Student: The target is the GTP-binding protein SAR1A from Pentapetalae: MKVDAVVYLVDSCDKERFAESKKELDALLSDEALTNVPFLILGNKIDISYAASEDKLRYSLGLTNFTTGKGKVNLADSNVRPLEVFMCSIVRKMGYGDGFKWLSQYIK

The starting nanobody, numbered sequentially, is: EVQLVESGGGLVQAGGSLRLFCAASGFTVNNSIMAWLRQAPGKRREWVALIMPGDGTYYADSVKDRFTISRDNAKNTVSLQMNSLKPEDTAIYFCARFVDNKLGLWGQGTQVTVSS

Here is the predicted structure of the unmutated complex.
Amino acid sequence: MKVDAVVYLVDSCDKERFAESKKELDALLSDEALTNVPFLILGNKIDISYAASEDKLRYSLGLTNFTTGKGKVNLADSNVRPLEVFMCSIVRKMGYGDGFKWLSQYIK
Amino acid sequence: EVQLVESGGGLVQAGGSLRLFCAASGFTVNNSIMAWLRQAPGKRREWVALIMPGDGTYYADSVKDRFTISRDNAKNTVSLQMNSLKPEDTAIYFCARFVDNKLGLWGQGTQVTVSS
């Protein structure tokens, strides 16, 4: 099995699980097999009014200063693994398309 | 054990149609994000289509309105209907699944060749 990308899906309404999600994500980020693999974090359930904001989710997951930008990242000019957060609603079929479009730039 | 097996590829003339199938075992496709990727000779692997739990879909601009991804939960398969095929669609097509927050599982691929 070959891993070309990580997509980490988080329930943005389940704030009590954010610490556990951070622990899981930190383990993935520390995995030497994933060092050169792009990470897309999807904050799901934005259709619910009390869902965490993108900024809150970034903070809770320890990603405030770790994301690489939603534009194109030139991997040859930086030694930085692409990583970004996109907010979405699977039920409303919104937002994840932009995340996968961003991710597709780095799938090789 | 978890496996994906692609099928349905072949040689077709430009303007024609093919339907690709991805048979899954060891998990249910209904609760997974499933995708099709492709790799043409000498090119990078590119994303083609995906289907979310709840059947939301998204397509690369190059195939939008020509390709349709769908899911058959009873057969535990995902398919890619490819219409109005062009020579630039020539590639090996791979079915992929997100497994525990990874896009890392795909099959051997199935070759699609579109002749002019």
């Amino acid at each position: 099995m070959k891993v070309d990308a990580v997509v980490y899906l988080v329930d943005s309404c389940d704030k009590e699980r954010f610490a556990e999600s951070k622990k899981e994500l930190d383990a993935l980020l520390s995995d030497e097999a994933l060092t050169n693999v792009p990470f897309l974090i999807l904050g799901n359930k934005i259709d619910i009014s009390y869902a965490a904001s993108e900024d809150k989710l970034r903070y809770s997951l320890g990603l405030t200063n770790f994301t690489t930008g939603k534009g194109k990242v030139n991997l040859a000019d930086s030694n930085v693994r692409p990583l970004e957060v996109f907010m979405c609603s699977i039920v409303r079929k919104m937002g994840y398309g932009d995340g996968f479009k961003w991710l597709s730039q780095y799938i090789k | 054990e978890v496996q994906l097996v692609e099928s349905g590829g072949g040689l077709v003339q430009a303007g024609g149609s093919l339907r690709l199938f991805c048979a899954a075992s060891g998990f249910t496709v209904n609760n997974s994000i499933m995708a099709w990727l492709r790799q043409a000779p000498g090119k990078r692997r590119e994303w083609v289509a995906l289907i979310m739990p709840g059947d939301g879909t998204y397509y690369a601009d190059s195939v939008k309105d020509r390709f349709t991804i769908s899911r058959d939960n009873a057969k535990n398969t995902v398919s890619l209907q490819m219409n109005s095929l062009k020579p630039e669609d020539t590639a090996i097509y791979f079915c992929a699944r997100f497994v525990d927050n990874k896009l890392g599982l795909w099959g051997q691929g199935t070759q699609v060749t579109v002749s002019s």

Tutor: Every structure and binding effect we discuss is computed, not measured.

Student: The binder's Y58, in CDR2, rests against target G97. Is predicted binding preserved, improved or reduced following Y58E?

Tutor: Improved, so this mutant becomes the running best. E58 touches target Y96 as well as G97. A flexible, polar side chain may suit this helix surface better than a ring.

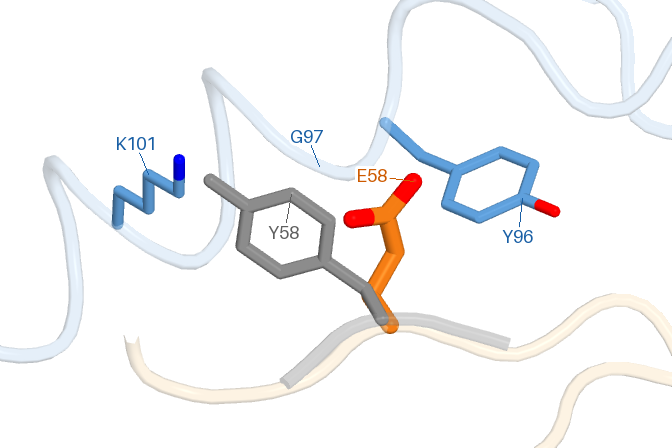
Y58E beside target Y96, G97 and K101, with the old side chain gray, the new one orange and the target blue. Only one of the repeated predictions is pictured each time, with dashes for its possible hydrogen bonds; some don't hold up in repeat predictions, and the text doesn't count them.

Student: Binder L103, in CDR3, makes backbone hydrogen bonds with target D4 and A5. Does E58I with L103K reduce the predicted hold?

Tutor: Yes, it is reduced. I58 keeps the same neighbors, but K103 lies against target L34 without those bonds, and binder N101 loses its backbone bond to target V7. Disrupted pairing with the target's strand is a likely cause, though neither edit is isolated.

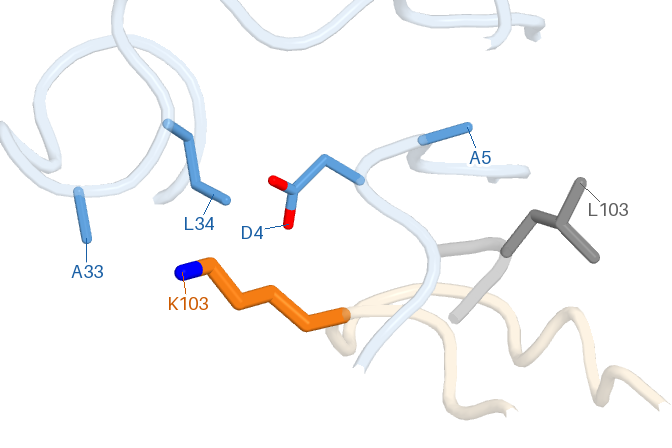
L103K near target D4, A5 and L34, with the old binder laid onto the new pose.

Student: In CDR3, N101 touches target Y8 and bonds backbone to backbone with V7, as binder L105 does with target K2. True or false: with N101V and L105I, predicted binding falls below the running best.

Tutor: True. V101 contacts target Y8 and L28, and I105 contacts M1, but both backbone bonds disappear. Hydrophobic contact apparently fails to replace them.

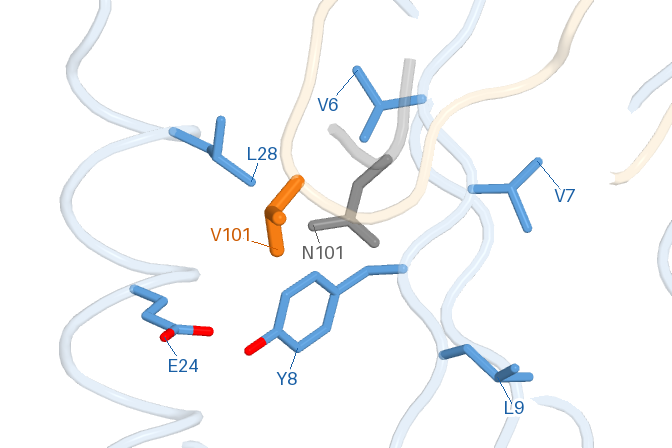
N101V among target V7, Y8 and L28.

Student: Describe the predicted consequence of N101D alone, at that same site by target V7 and Y8.

Tutor: Decline. D101 hydrogen-bonds to Y8 but puts a negative charge near target E24. Repulsion may unsettle the loop, since the backbone bonds of binder positions 101 and 103 are lost.

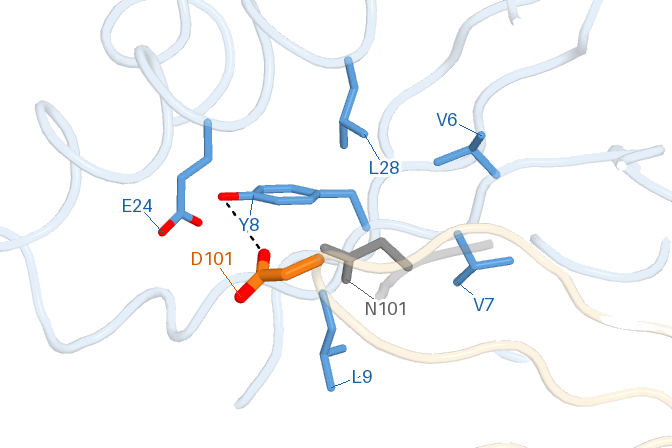
N101D near target V7, Y8 and E24.

Student: Also in CDR3, F98 lies against target V7 and F100, and K102 against V3 and L34. Do F98Q and K102R make the modelled association less stable?

Tutor: No, more stable, and both carry forward. Q98 hydrogen-bonds to the backbone of V7, while R102 keeps V3 and forms a salt bridge with target D31. Either polar contact could explain the gain.

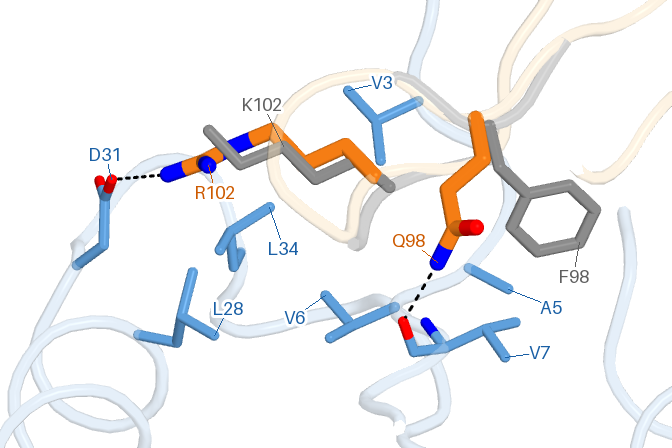
F98Q and K102R with target V3, V7, D31 and L34.

Student: Binder N31 and S32, in CDR1, have no steady target contact, while L50 in CDR2 touches target F100. Is predicted binding preserved, improved or reduced following N31D, S32T and L50T?

Tutor: Improved, giving a new running best. D31 and T32 remain off the interface, and the smaller T50 still meets F100. Binder E58 trades its Y96 contact for a salt bridge with target K101, which may help, but no single edit can be credited.

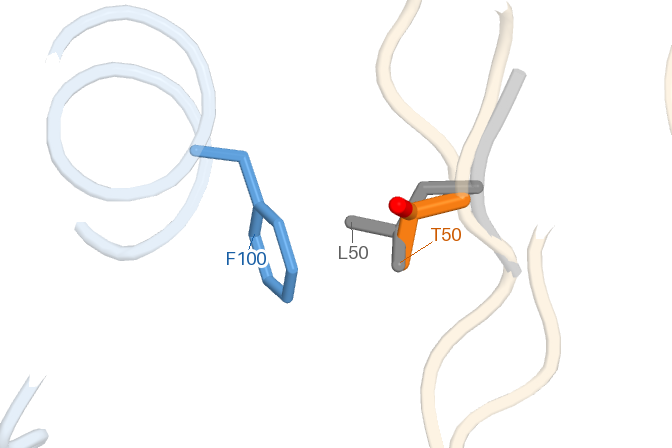
L50T against target F100.

Student: Binder P53 in CDR2 grazes target I90, D100 in CDR3 grazes L28, and E58 has that bridge. Do P53F, E58Q and D100S reduce the predicted hold?

Tutor: Yes, greatly. F53 settles on I90, but S100 has no lasting contact, and neutral Q58 keeps only G97. Losing the charge may matter, as may replacing a loop-stiffening proline.

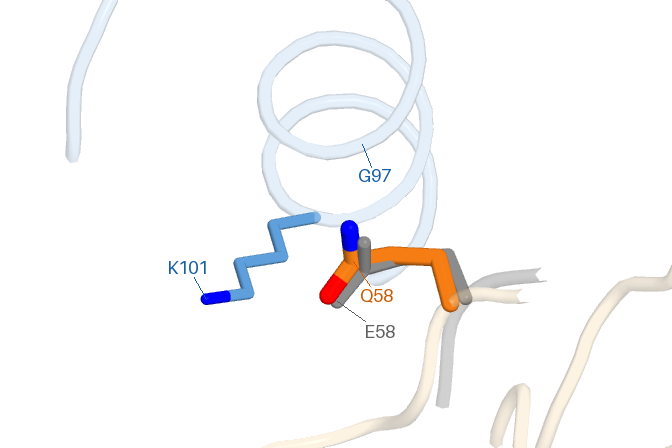
E58Q beside target G97 and K101.

Student: Binder G56, in CDR2, just brushes target K93 and Y96, and V99 in CDR3 makes no steady contact. True or false: with G56S and V99L, predicted binding is weaker.

Tutor: True, much weaker. S56 contacts both residues and hydrogen-bonds to the backbone of target I90, while L99 stays off the interface. Binder E58 loses its packing on target K101, and binder N101 its contact with L28. These shifts don't clearly explain so large a drop.

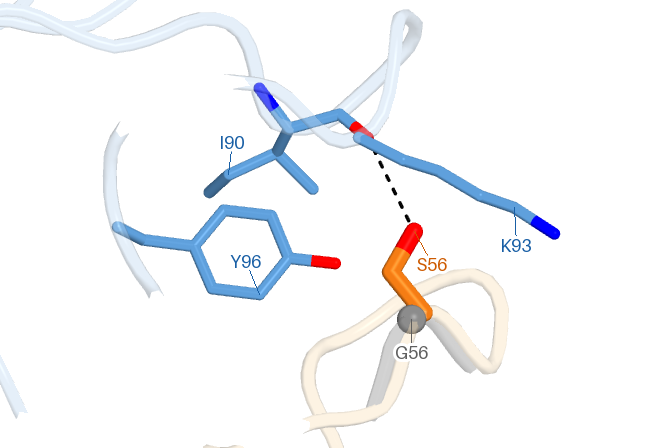
G56S near target I90, K93 and Y96.

Student: Binder I33 in CDR1 lightly touches target V7, L9 and F100, G104 in CDR3 skims K2 through D4, and N101 meets V7, Y8 and L28. What is predicted for I33N, N101Q and G104S?

Tutor: Decline, and a steep one. No reliable pose emerges, so the new contacts are unknown. A polar residue facing hydrophobic ones could be costly, as could losing glycine's flexibility.

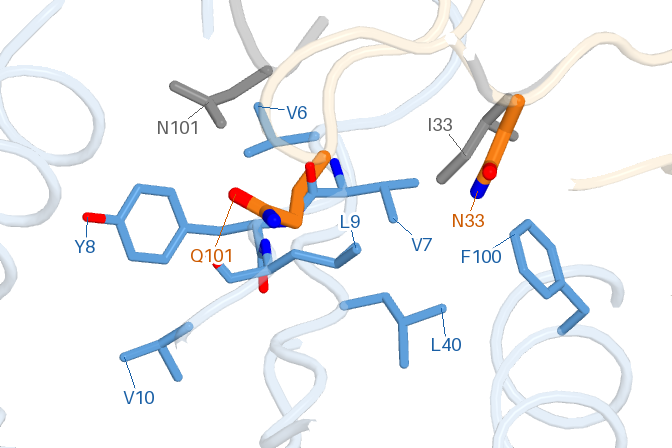
I33N and N101Q near target V7, Y8, L9 and F100, with the mutant laid onto the earlier design's pose.

Student: Does N101G, removing the side chain that touches target Y8 and L28, make the modelled association less stable?

Tutor: No, stability is about the same, and the running best keeps N101. Glycine gives up those contacts but retains the backbone bond to V7, which valine and aspartate lose. That suggests the bond matters more than the side chain.

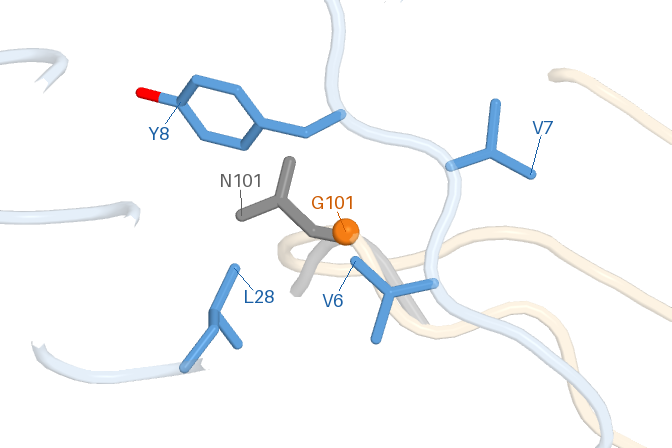
N101G beside target V7, Y8 and L28.

Student: Binder T50 touches target F100, and E58 meets G97 and pairs with K101. Is predicted binding preserved, improved or reduced following T50I and E58R?

Tutor: Reduced. I50 still touches F100. R58 contacts target Y96 and G97 and bonds to the backbone of K93, but the salt bridge is gone. A positive charge plausibly fits poorly among these lysines, though T50I may contribute.

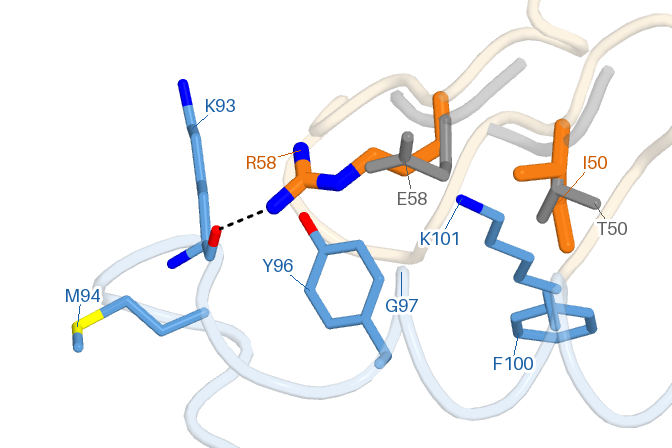
T50I and E58R with target K93, Y96, G97, F100 and K101.

Student: Binder V29 and M34, in CDR1, lack steady target contacts, and G56 brushes target K93 and Y96. Do V29F, M34A and G56S reduce the predicted hold?

Tutor: No, it becomes firmer, and all three join the running best. S56 hydrogen-bonds to target Y96 and the backbone of I90, while binder E58 now bonds to the backbone of target G95 through G97. F29 and A34 remain off the interface, so any effect of theirs is probably indirect.

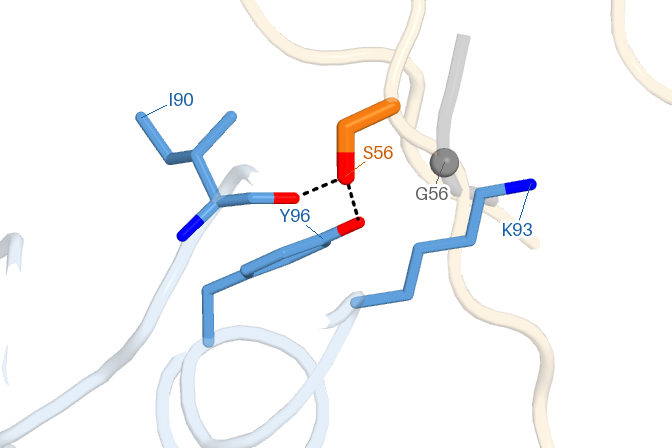
G56S among target I90, K93 and Y96.

Student: True or false: with S56G alone, undoing the serine that bonds to target I90 and Y96, predicted binding is weaker.

Tutor: True. Glycine loses both bonds, and binder E58 loses target K93, M94 and its bond to G95. So serine helps in this setting, and its earlier failure may reflect V99L or the different CDR1.

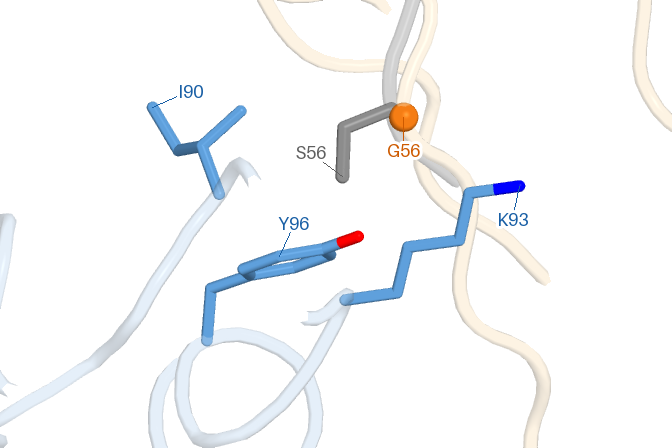
S56G near target I90, K93 and Y96.

Student: Give a verdict on the predicted effect of S56A at that site between target I90 and Y96.

Tutor: Decline. Alanine touches Y96 but makes neither hydrogen bond, and binder E58 loses the same contacts. The hydroxyl seems to be what counts.

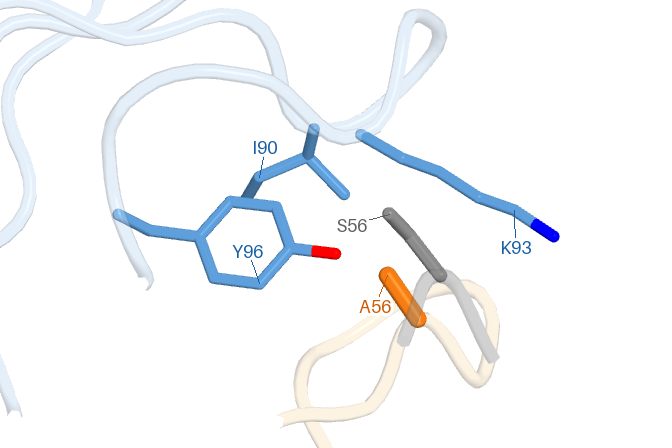
S56A beside target I90, K93 and Y96.

Student: Binder S56 has those two bonds, R102 bridges to target D31, and L103 bonds to D4 and A5 while touching A5 and V7. Do S56N, R102S and L103M make the modelled association less stable?

Tutor: Yes, far less. N56 keeps the I90 bond but not the Y96 one, S102 loses the salt bridge, and M103 keeps its backbone bonds but no longer packs against A5. These losses probably add up.

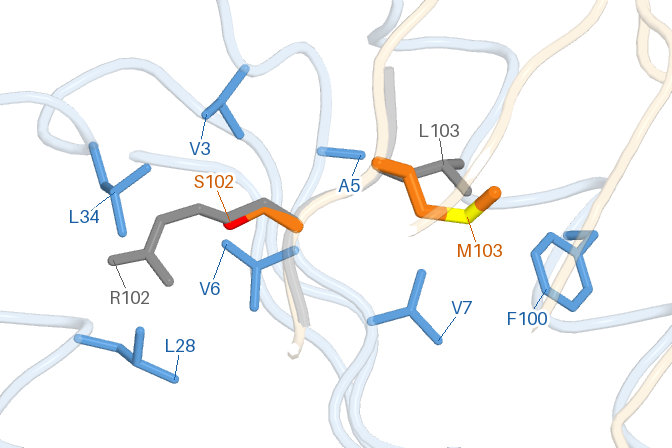
R102S and L103M near target V3, A5, V7 and L34.

Student: Binder E58 nestles along target K93 through G97, and L103 along D4, A5 and V7. Is predicted binding preserved, improved or reduced following E58R and L103D?

Tutor: Sharply reduced, with no trustworthy pose. Arginine probably cannot reproduce glutamate's backbone bonds, and aspartate would bring a charge to a hydrophobic patch near acidic D4. Either could be responsible.

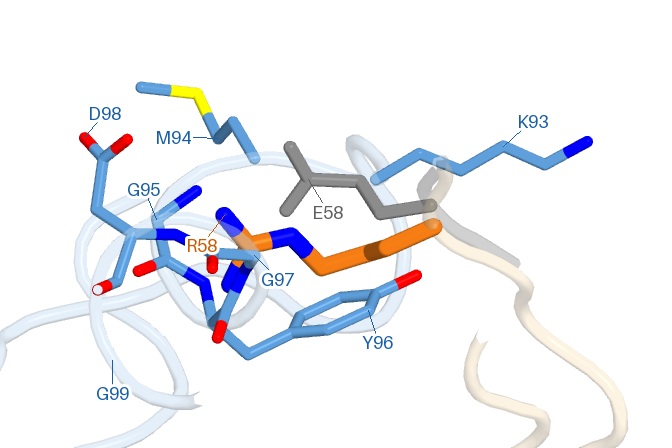
E58R by target K93 through G97, with the mutant laid onto the earlier design's pose.

Student: Which design is best overall?

Tutor: The one carrying V29F, N31D, S32T, M34A, L50T, G56S, Y58E, F98Q and K102R. It is predicted to bind far better than the start, with a confidently modelled interface: EVQLVESGGGLVQAGGSLRLFCAASGFTFNDTIAAWLRQAPGKRREWVATIMPGDSTEYADSVKDRFTISRDNAKNTVSLQMNSLKPEDTAIYFCARQVDNRLGLWGQGTQVTVSS

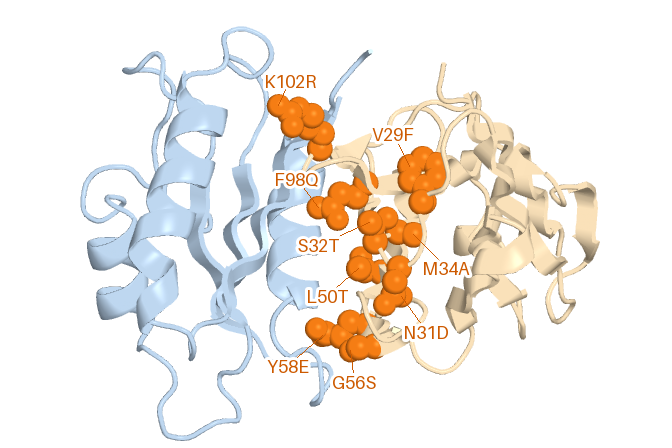
The final complex, with the target pale blue, the binder pale orange and side chains that differ from the start as orange spheres.

Student: What does this target want from a binder?

Tutor: The predictions favor a CDR3 that pairs with the target's strand, with binder positions 101 and 103 making backbone bonds to target V7, D4 and A5. Asparagine or glycine suits 101, and leucine suits 103. Glutamine at 98 and arginine at 102, favored as a pair, reach target V7 and D31.

In CDR2, they favor serine at 56, bonding to target I90 and Y96, and glutamate at 58, bonding to the backbone of G95 through G97. Binder I33, W47, T50 and M52 cover the hydrophobic surface around target F100, Y96 and I90.

They disfavor aspartate at 101 and removing the hydroxyl at 56. Less certainly, since these come with other edits, they argue against a charge at 103, valine at 101, and arginine, glutamine or isoleucine at 58.